# Minibinder design against an Enterococcus type VII secretion effector

The target was a type VII secretion effector from Enterococcus, possibly a single domain of it.

Target sequence: MGKVDINYGQARSEISHIENQINSSLSSAKSAVSQLSSLLNESEGAFVSEIKQQFKAEEQIIIASEGFFREMCQALLSAVDTYEEQDRNISNSMDKAIS

Starting binder: MSEEEIIKFAVFAETLRDIATRIQEEFLEELEELRELIRRFLFLASSPKLRKKLRKLEKQLEKYEKYLKRHDRARRRFMRAIERLIS

Here is the predicted structure of the unmutated complex.
Amino acid sequence: MGKVDINYGQARSEISHIENQINSSLSSAKSAVSQLSSLLNESEGAFVSEIKQQFKAEEQIIIASEGFFREMCQALLSAVDTYEEQDRNISNSMDKAIS
Amino acid sequence: MSEEEIIKFAVFAETLRDIATRIQEEFLEELEELRELIRRFLFLASSPKLRKKLRKLEKQLEKYEKYLKRHDRARRRFMRAIERLIS
């Protein structure tokens, strides 16, 4: 039977790395959206209105993505904490049963 | 259509394509890393409570992935409309 263990430090590091990569990607996307916003502000018309609406949809997906990844990473870090606690409880119970 | 308007639409289309590429490629790659981590935790989970929590996270991830893909399809349709307009 092979070993199947959670390396808690590695798991936390993996989650932090994902969060950092996402924050970098989000920052770049926000900057690109901001740069184009002023180009569109001086224009009018039905087609320009549709372009602005699509632009707003991109802003909304960035906001939703930021919330989703933050909540997911926080939940997974909480799960790592739970795994670590369960391992301590199992080890303590086995020590008591043996002794 | 004036030359100035064509240039503005081309700049917008290119920037939107850059945003779409970053959202599709980078976010979906990170989603796969999260999915693999969730599945590894599910394989190791001994507690029904923890397994239930992890399955809820997996469902939330699937919902978000569908949201990203739906918006990518709408964005691509819009991009094709712009390209036809300025061609």

All structures and binding changes here were computed predictions, not measurements.

## Around target Ile61, Phe68 and Leu39

The first design, p.Leu68Ile + p.His71Phe, changed two residues in binder helix 2 that both rested on target Ile61. Applied to this binder, the pair was predicted to be highly detrimental to binding, and the starting sequence remained the working design. Phe71 met target Ala57 and Ile61, while Ile68 only grazed Ile61 and Ser65. Poorer packing by the beta-branched isoleucine or loss of the polar histidine could have been responsible.

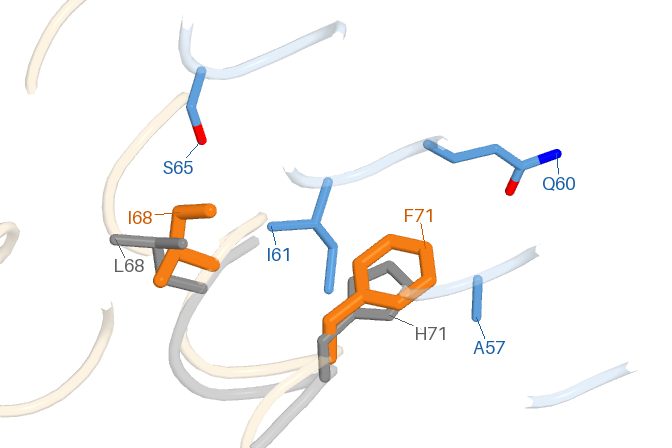
The p.Leu68Ile + p.His71Phe site near target Ala57, Ile61 and Ser65, with old side chains gray, new ones orange and target residues blue. These views use one predicted model apiece and draw its polar contacts as dashes; the text counts only contacts that most of the models share.

The edit p.Tyr64Phe removed a hydroxyl from binder Tyr64, which hydrogen-bonded to target Ser65 and packed against Ser65, Phe68 and Phe69. With it, the binder was predicted to hold the target more firmly, and this became the working design. Phe64 lay against target Ala64, Ser65 and Phe68, and binder Glu30 gained a hydrogen bond to target Ser25. The largely nonpolar patch probably suited a plain ring, as a buried hydroxyl may not repay the cost of shedding water.

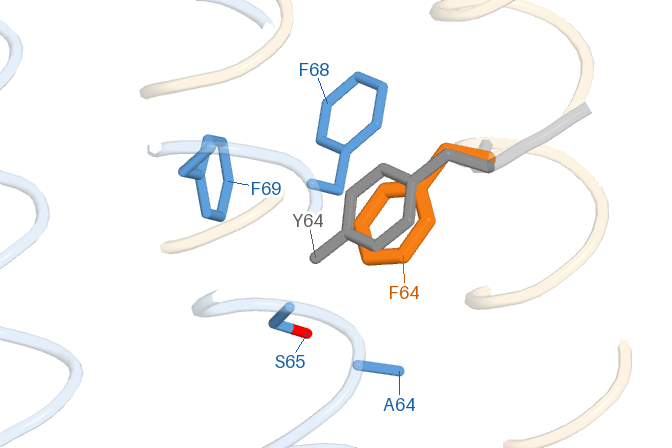
The p.Tyr64Phe edit beside target Ala64, Ser65, Phe68 and Phe69.

In p.Phe12Tyr + p.Leu61Phe, the original Phe12 of binder helix 1 touched target Leu39, Leu40 and Ile51, and binder Leu61 touched target Phe68. Predicted binding was severely impaired, and both edits were dropped. Tyr12 added a contact with target Leu36, and Phe61 one with Met72. A hydroxyl among aliphatic side chains, or crowding at position 61, may have outweighed the extra contact.

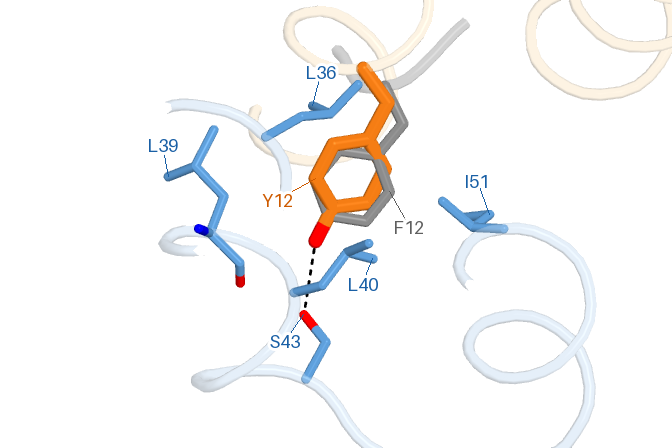
The p.Phe12Tyr edit among target Leu36, Leu39, Leu40 and Ile51.

Next, p.Leu61Asn put a small polar residue where the binder's leucine met target Phe68. The computed verdict was neutral, and the working design stayed as it was. Asn61 merely brushed target Phe68 and Met72, suggesting that the leucine's packing had contributed little.

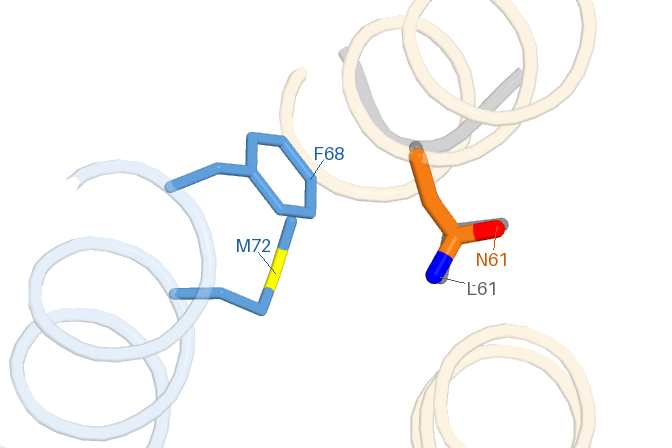
The p.Leu61Asn edit next to target Phe68 and Met72.

The design p.Gln60Tyr + p.Tyr67Phe replaced binder Gln60, which skimmed target Phe68 and Met72, and binder Tyr67, which lay on target Ile61. Set against the working design, it was a roughly equivalent binder in the prediction and was not adopted. Tyr60 packed on target Phe68 and hydrogen-bonded to Glu71, while Phe67 covered Ile61 and Ala64. These added contacts brought no evident benefit.

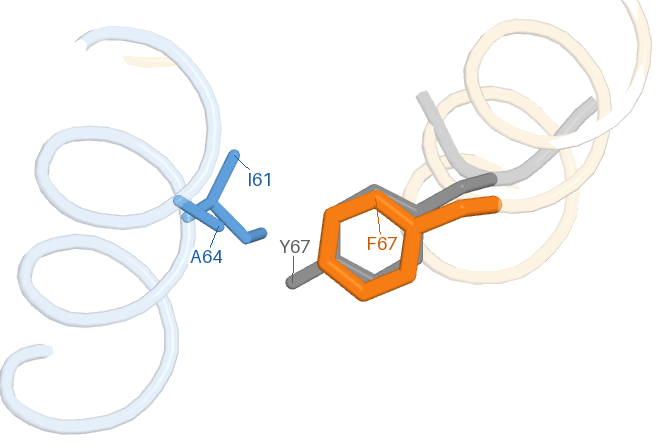
The p.Tyr67Phe edit beside target Ile61 and Ala64.

## Helix 2 at target Tyr83 and Glu58

In p.Leu50Asn + p.Arg75His, binder Leu50 had packed against target Ala79 and Tyr83, and binder Arg75 had formed a salt bridge with target Glu58. The pair greatly weakened the modelled interaction and was discarded. Asn50 kept target Tyr83 and hydrogen-bonded to Gln86, while His75 hydrogen-bonded to Gln54 and Glu58. Those bonds may have been poor substitutes for the salt bridge and the leucine's packing, though neither edit was isolated.

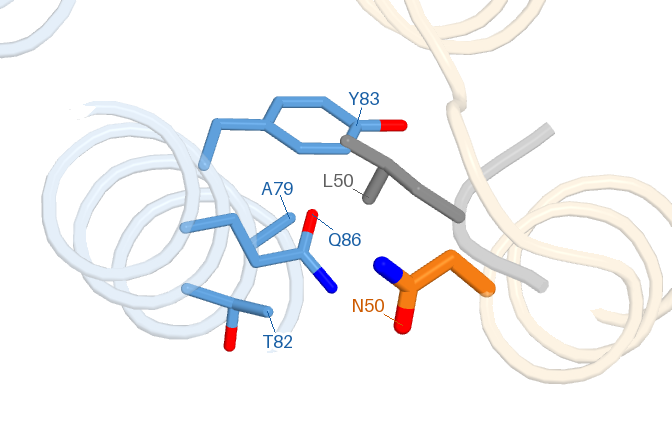
The p.Leu50Asn edit near target Ala79, Tyr83 and Gln86.

The design p.Leu50Arg + p.Leu61Asn revisited the binder leucines that sat on target Ala79 and Tyr83 and on target Phe68, respectively. It was predicted to be beneficial, and both edits entered the working design. Arg50 packed on target Tyr83, hydrogen-bonded to its backbone and to Gln86, and formed a salt bridge with Asp87. Asn61 again made little contact and had been neutral alone, so the gain probably came from arginine, whose long stem could cover the ring while its charged tip reached the acid.

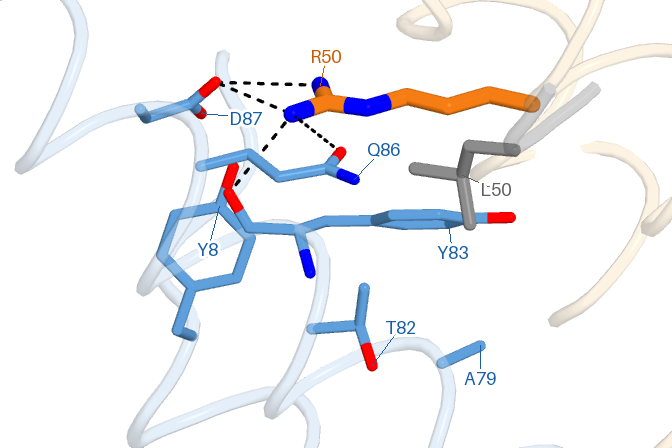
The p.Leu50Arg edit with target Tyr83, Gln86 and Asp87.

## Helix 1 and the flanking contacts of helix 2

The edits p.Glu30Ile + p.Ile82Gly affected binder Glu30, which packed on target Gln21, Ile22 and Phe69 and hydrogen-bonded to Ser25, and binder Ile82, which touched target Phe47. With them, the binder was expected to hold the target about as firmly, and neither was kept. Ile30 retained the packing without the hydrogen bond, and Gly82 made no lasting contact. Both lost interactions looked dispensable, unless the edits offset each other.

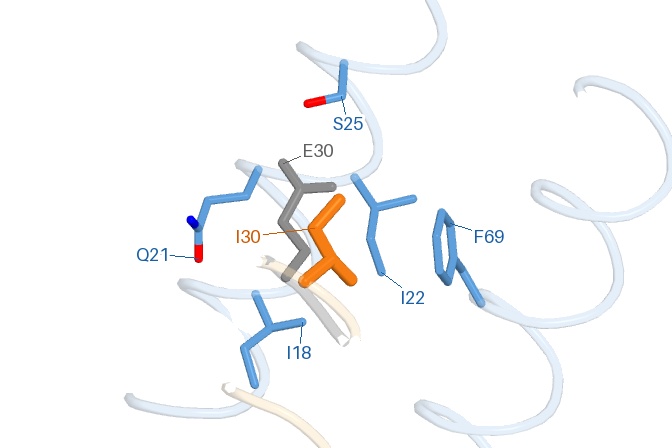
The p.Glu30Ile edit facing target Gln21, Ile22, Ser25 and Phe69.

The edit p.Leu16Tyr enlarged a binder residue lying against target Gln54 and Glu58. Predicted binding was impaired, so the leucine stayed. Tyr16 hydrogen-bonded to both and also reached target Leu36 and Phe55, but binder Thr15 and Ile23 lost their contacts with target Ala32 and Ser28. The ring may have nudged helix 1 out of place, although those contacts also vanished in the preceding, neutral design.

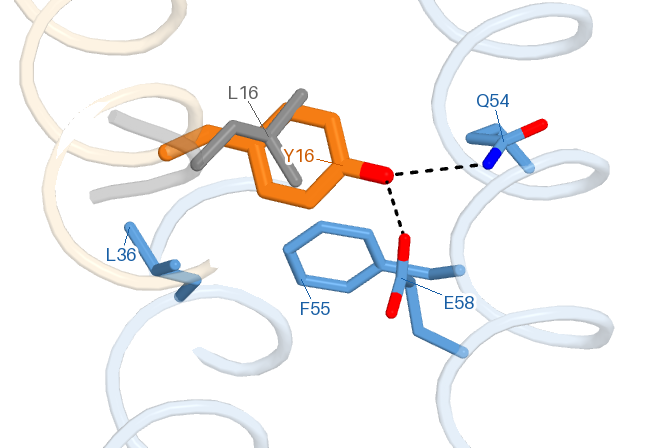
The p.Leu16Tyr edit among target Leu36, Gln54, Phe55 and Glu58.

Then p.Lys53Phe replaced a binder lysine that only grazed target Tyr83. The computed verdict was a large loss, and the edit was rejected. Phe53 found no stable partner on the target, and binder Val11, Thr15 and Leu16 each lost a contact far from the edit. The local contacts did not explain a loss of this size.

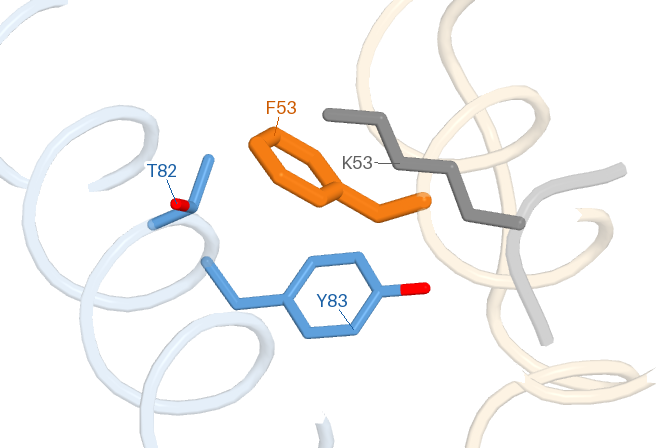
The p.Lys53Phe edit near target Thr82 and Tyr83.

The edit p.Arg75Asn removed the binder arginine paired with target Glu58. This variant was a weaker predicted binder than the working design and was set aside. Asn75 scarcely reached target Gln54 or Glu58. Being short and uncharged, it could not replace the salt bridge, which was the likely cause.

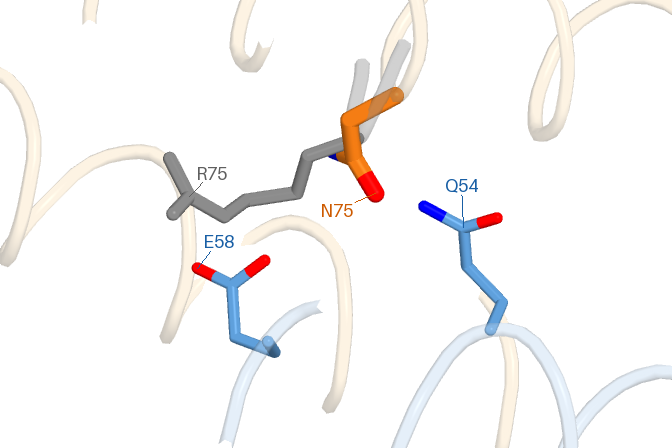
The p.Arg75Asn edit opposite target Gln54 and Glu58.

In p.Leu34Phe + p.Arg75Asn, that edit to the Glu58 partner was combined with a change at binder Leu34, which sat against target Ile18, Phe69 and Met72. The combination weakened the modelled interaction and was not kept. Phe34 additionally reached target Ile22, Cys73 and Leu76, and Asn75 hydrogen-bonded to Gln54. Since p.Arg75Asn alone had also lost ground, the phenylalanine was not shown to be harmful, but it did not rescue the design.

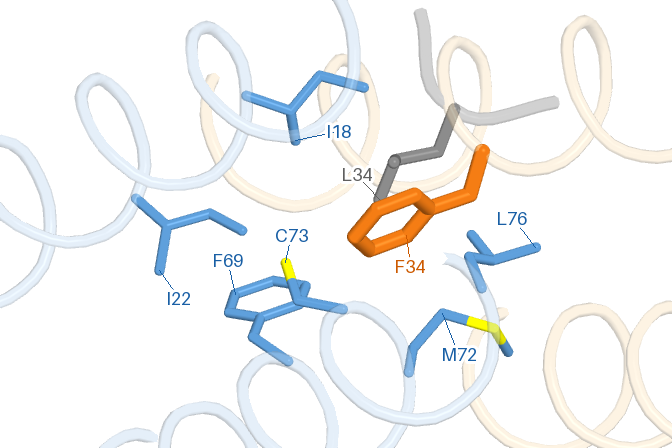
The p.Leu34Phe edit among target Ile18, Ile22, Phe69, Met72, Cys73 and Leu76.

The design p.Glu4Ala + p.Leu34Ala shortened the same binder leucine along with binder Glu4, which had no persistent target contact. It was predicted to be detrimental, and the working design stood. Ala4 stayed clear of the target, Ala34 kept only target Met72, and binder Arg50 lost its salt bridge to target Asp87. An underfilled hydrophobic site at position 34 was the likelier cause, though an effect of Ala4 could not be excluded.

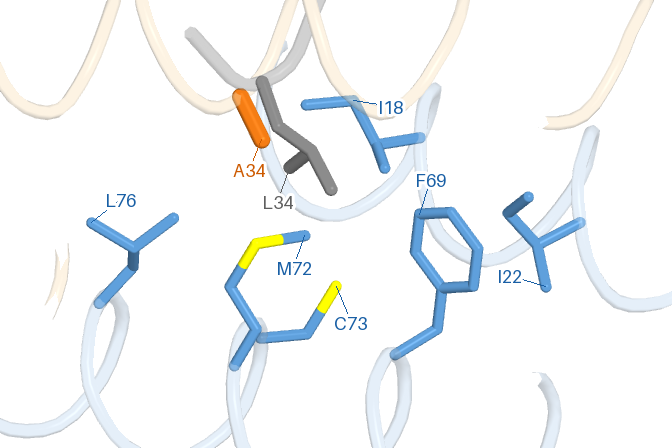
The p.Leu34Ala edit facing target Ile18, Phe69 and Met72.

## The interface rim and hydrophobic center

The edit p.Leu85Lys introduced a charge where the binder's C-terminal region touched target Phe47. With it, the modelled binder held the target about as firmly, and the leucine was retained. Lys85 still packed on Phe47, plausibly through its aliphatic stem, with the charge left in solvent.

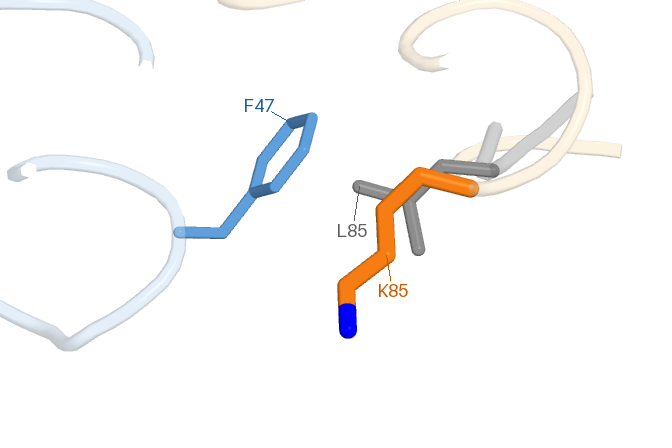
The p.Leu85Lys edit beside target Phe47.

The design p.Leu31Tyr + p.Tyr67Trp enlarged binder Leu31, which contacted target Phe68 and Phe69, and binder Tyr67, which contacted target Ile61 and Ala64. Predicted binding was badly impaired, and the edits were discarded. The binder could not be placed reliably, so no new contacts could be read. Either larger ring might have overfilled its site.

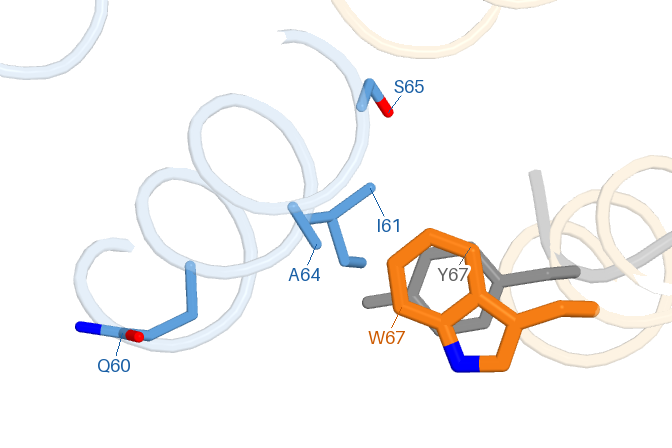
The p.Tyr67Trp edit near target Ile61, Ala64 and Ser65.

In p.Arg22Lys + p.Leu57Trp, binder Arg22 had only brushed target Ser28, whereas binder Leu57 had nestled against target Met72, Ala75 and Leu76. The computed verdict was a large loss, and neither edit was adopted. The binding arrangement became uncertain. Tryptophan's bulk was a more plausible culprit than the conservative lysine swap, but the two were not tested apart.

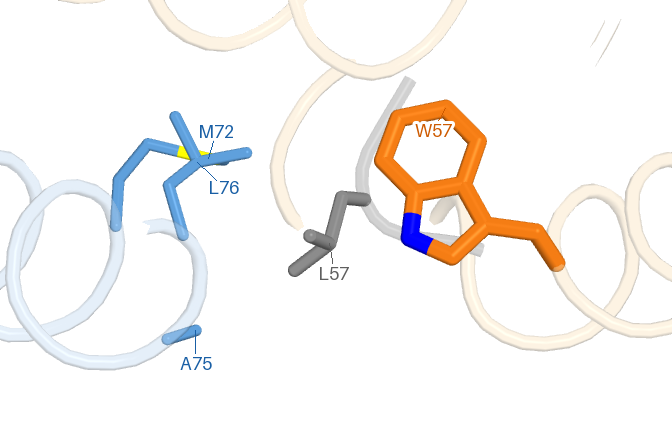
The p.Leu57Trp edit, laid onto the earlier design's pose, with target Met72, Ala75 and Leu76.

The edits p.Lys8Arg + p.Arg40Ile changed binder Lys8, in light contact with target Leu39, Glu42 and Ser43, and binder Arg40, which formed a salt bridge with target Glu14. The variant was a far weaker predicted binder than the working design and was dropped. No trustworthy placement emerged. Isoleucine could not pair with Glu14, a possible explanation, though Arg8 may also have contributed.

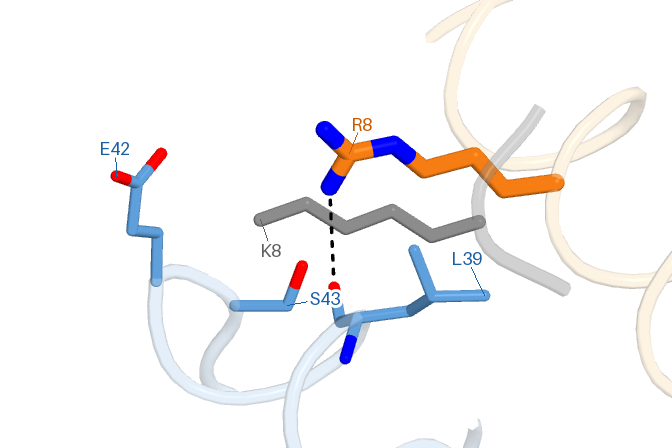
The p.Lys8Arg edit near target Leu39, Glu42 and Ser43.

The design p.Phe43Met + p.Asn61Asp altered binder Phe43, which made no regular target contact, and binder Asn61, which skimmed target Phe68 and Met72. It sharply weakened the modelled interaction and was not carried forward. Again the binder had no dependable position. A negative charge beside those nonpolar residues might have been costly, or Phe43 might have supported the binder's own fold; the earlier contacts could not settle this.

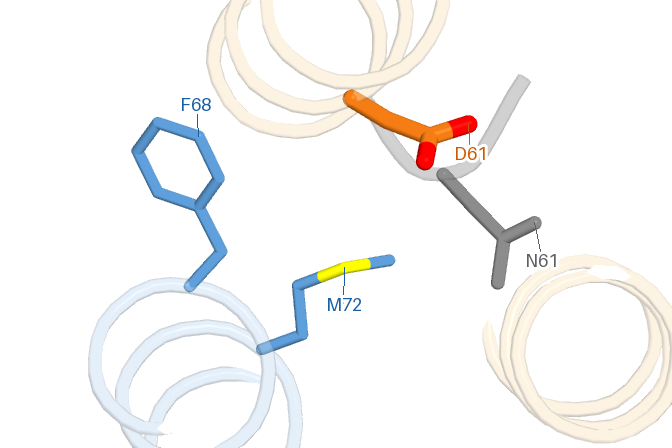
The p.Asn61Asp edit next to target Phe68 and Met72.

## What the predictions favored

The best design overall carried p.Leu50Arg + p.Leu61Asn + p.Tyr64Phe. It had a confidently modelled interface and was predicted to bind far better than the starting binder.

Final sequence: MSEEEIIKFAVFAETLRDIATRIQEEFLEELEELRELIRRFLFLASSPKRRKKLRKLEKQNEKFEKYLKRHDRARRRFMRAIERLIS

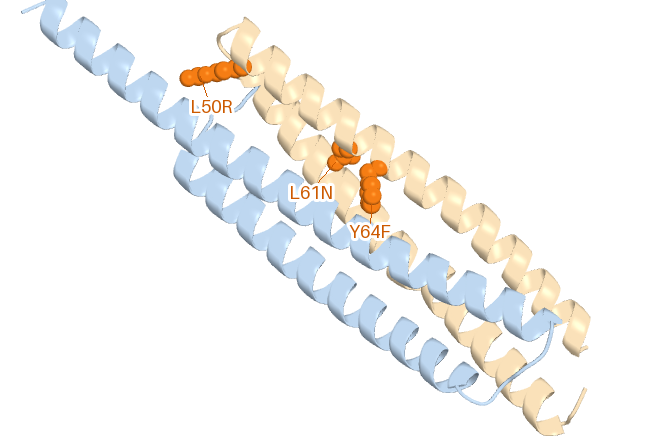
The whole final complex, with the target pale blue, the binder pale orange and side chains that differ from the start as orange spheres.

The predictions favored a long hydrophobic face with closely fitted side chains. Binder Phe9, Phe12 and Phe78 covered the region around target Leu39, Phe47 and Ile51. Binder Phe27, Leu31, Leu34 and Leu57 covered target Phe68, Phe69, Met72 and Leu76 between them, while Tyr67, Leu68 and His71 surrounded target Ile61. Most of these positions were changed only in pairs or not at all. The clearest preference was for phenylalanine over tyrosine at binder position 64, against target Ser65 and Phe68.

At the target's acidic residues, the predictions favored long, positively charged partners: binder Arg50 for Asp87, Arg75 for Glu58 and, less certainly, Arg40 for Glu14. Binder position 61 tolerated leucine or asparagine, and position 85 leucine or lysine.

The predictions argued against tyrosine at binder position 16, phenylalanine at 53 and asparagine at 75. Paired edits also cast doubt on larger residues at 12, 31, 57 and 67, alanine at 34, isoleucine at 68, and phenylalanine or aspartate at 61 and phenylalanine at 71. Overall, they favored keeping the salt bridges and matching each hydrophobic site in size over adding bulk to gain contacts.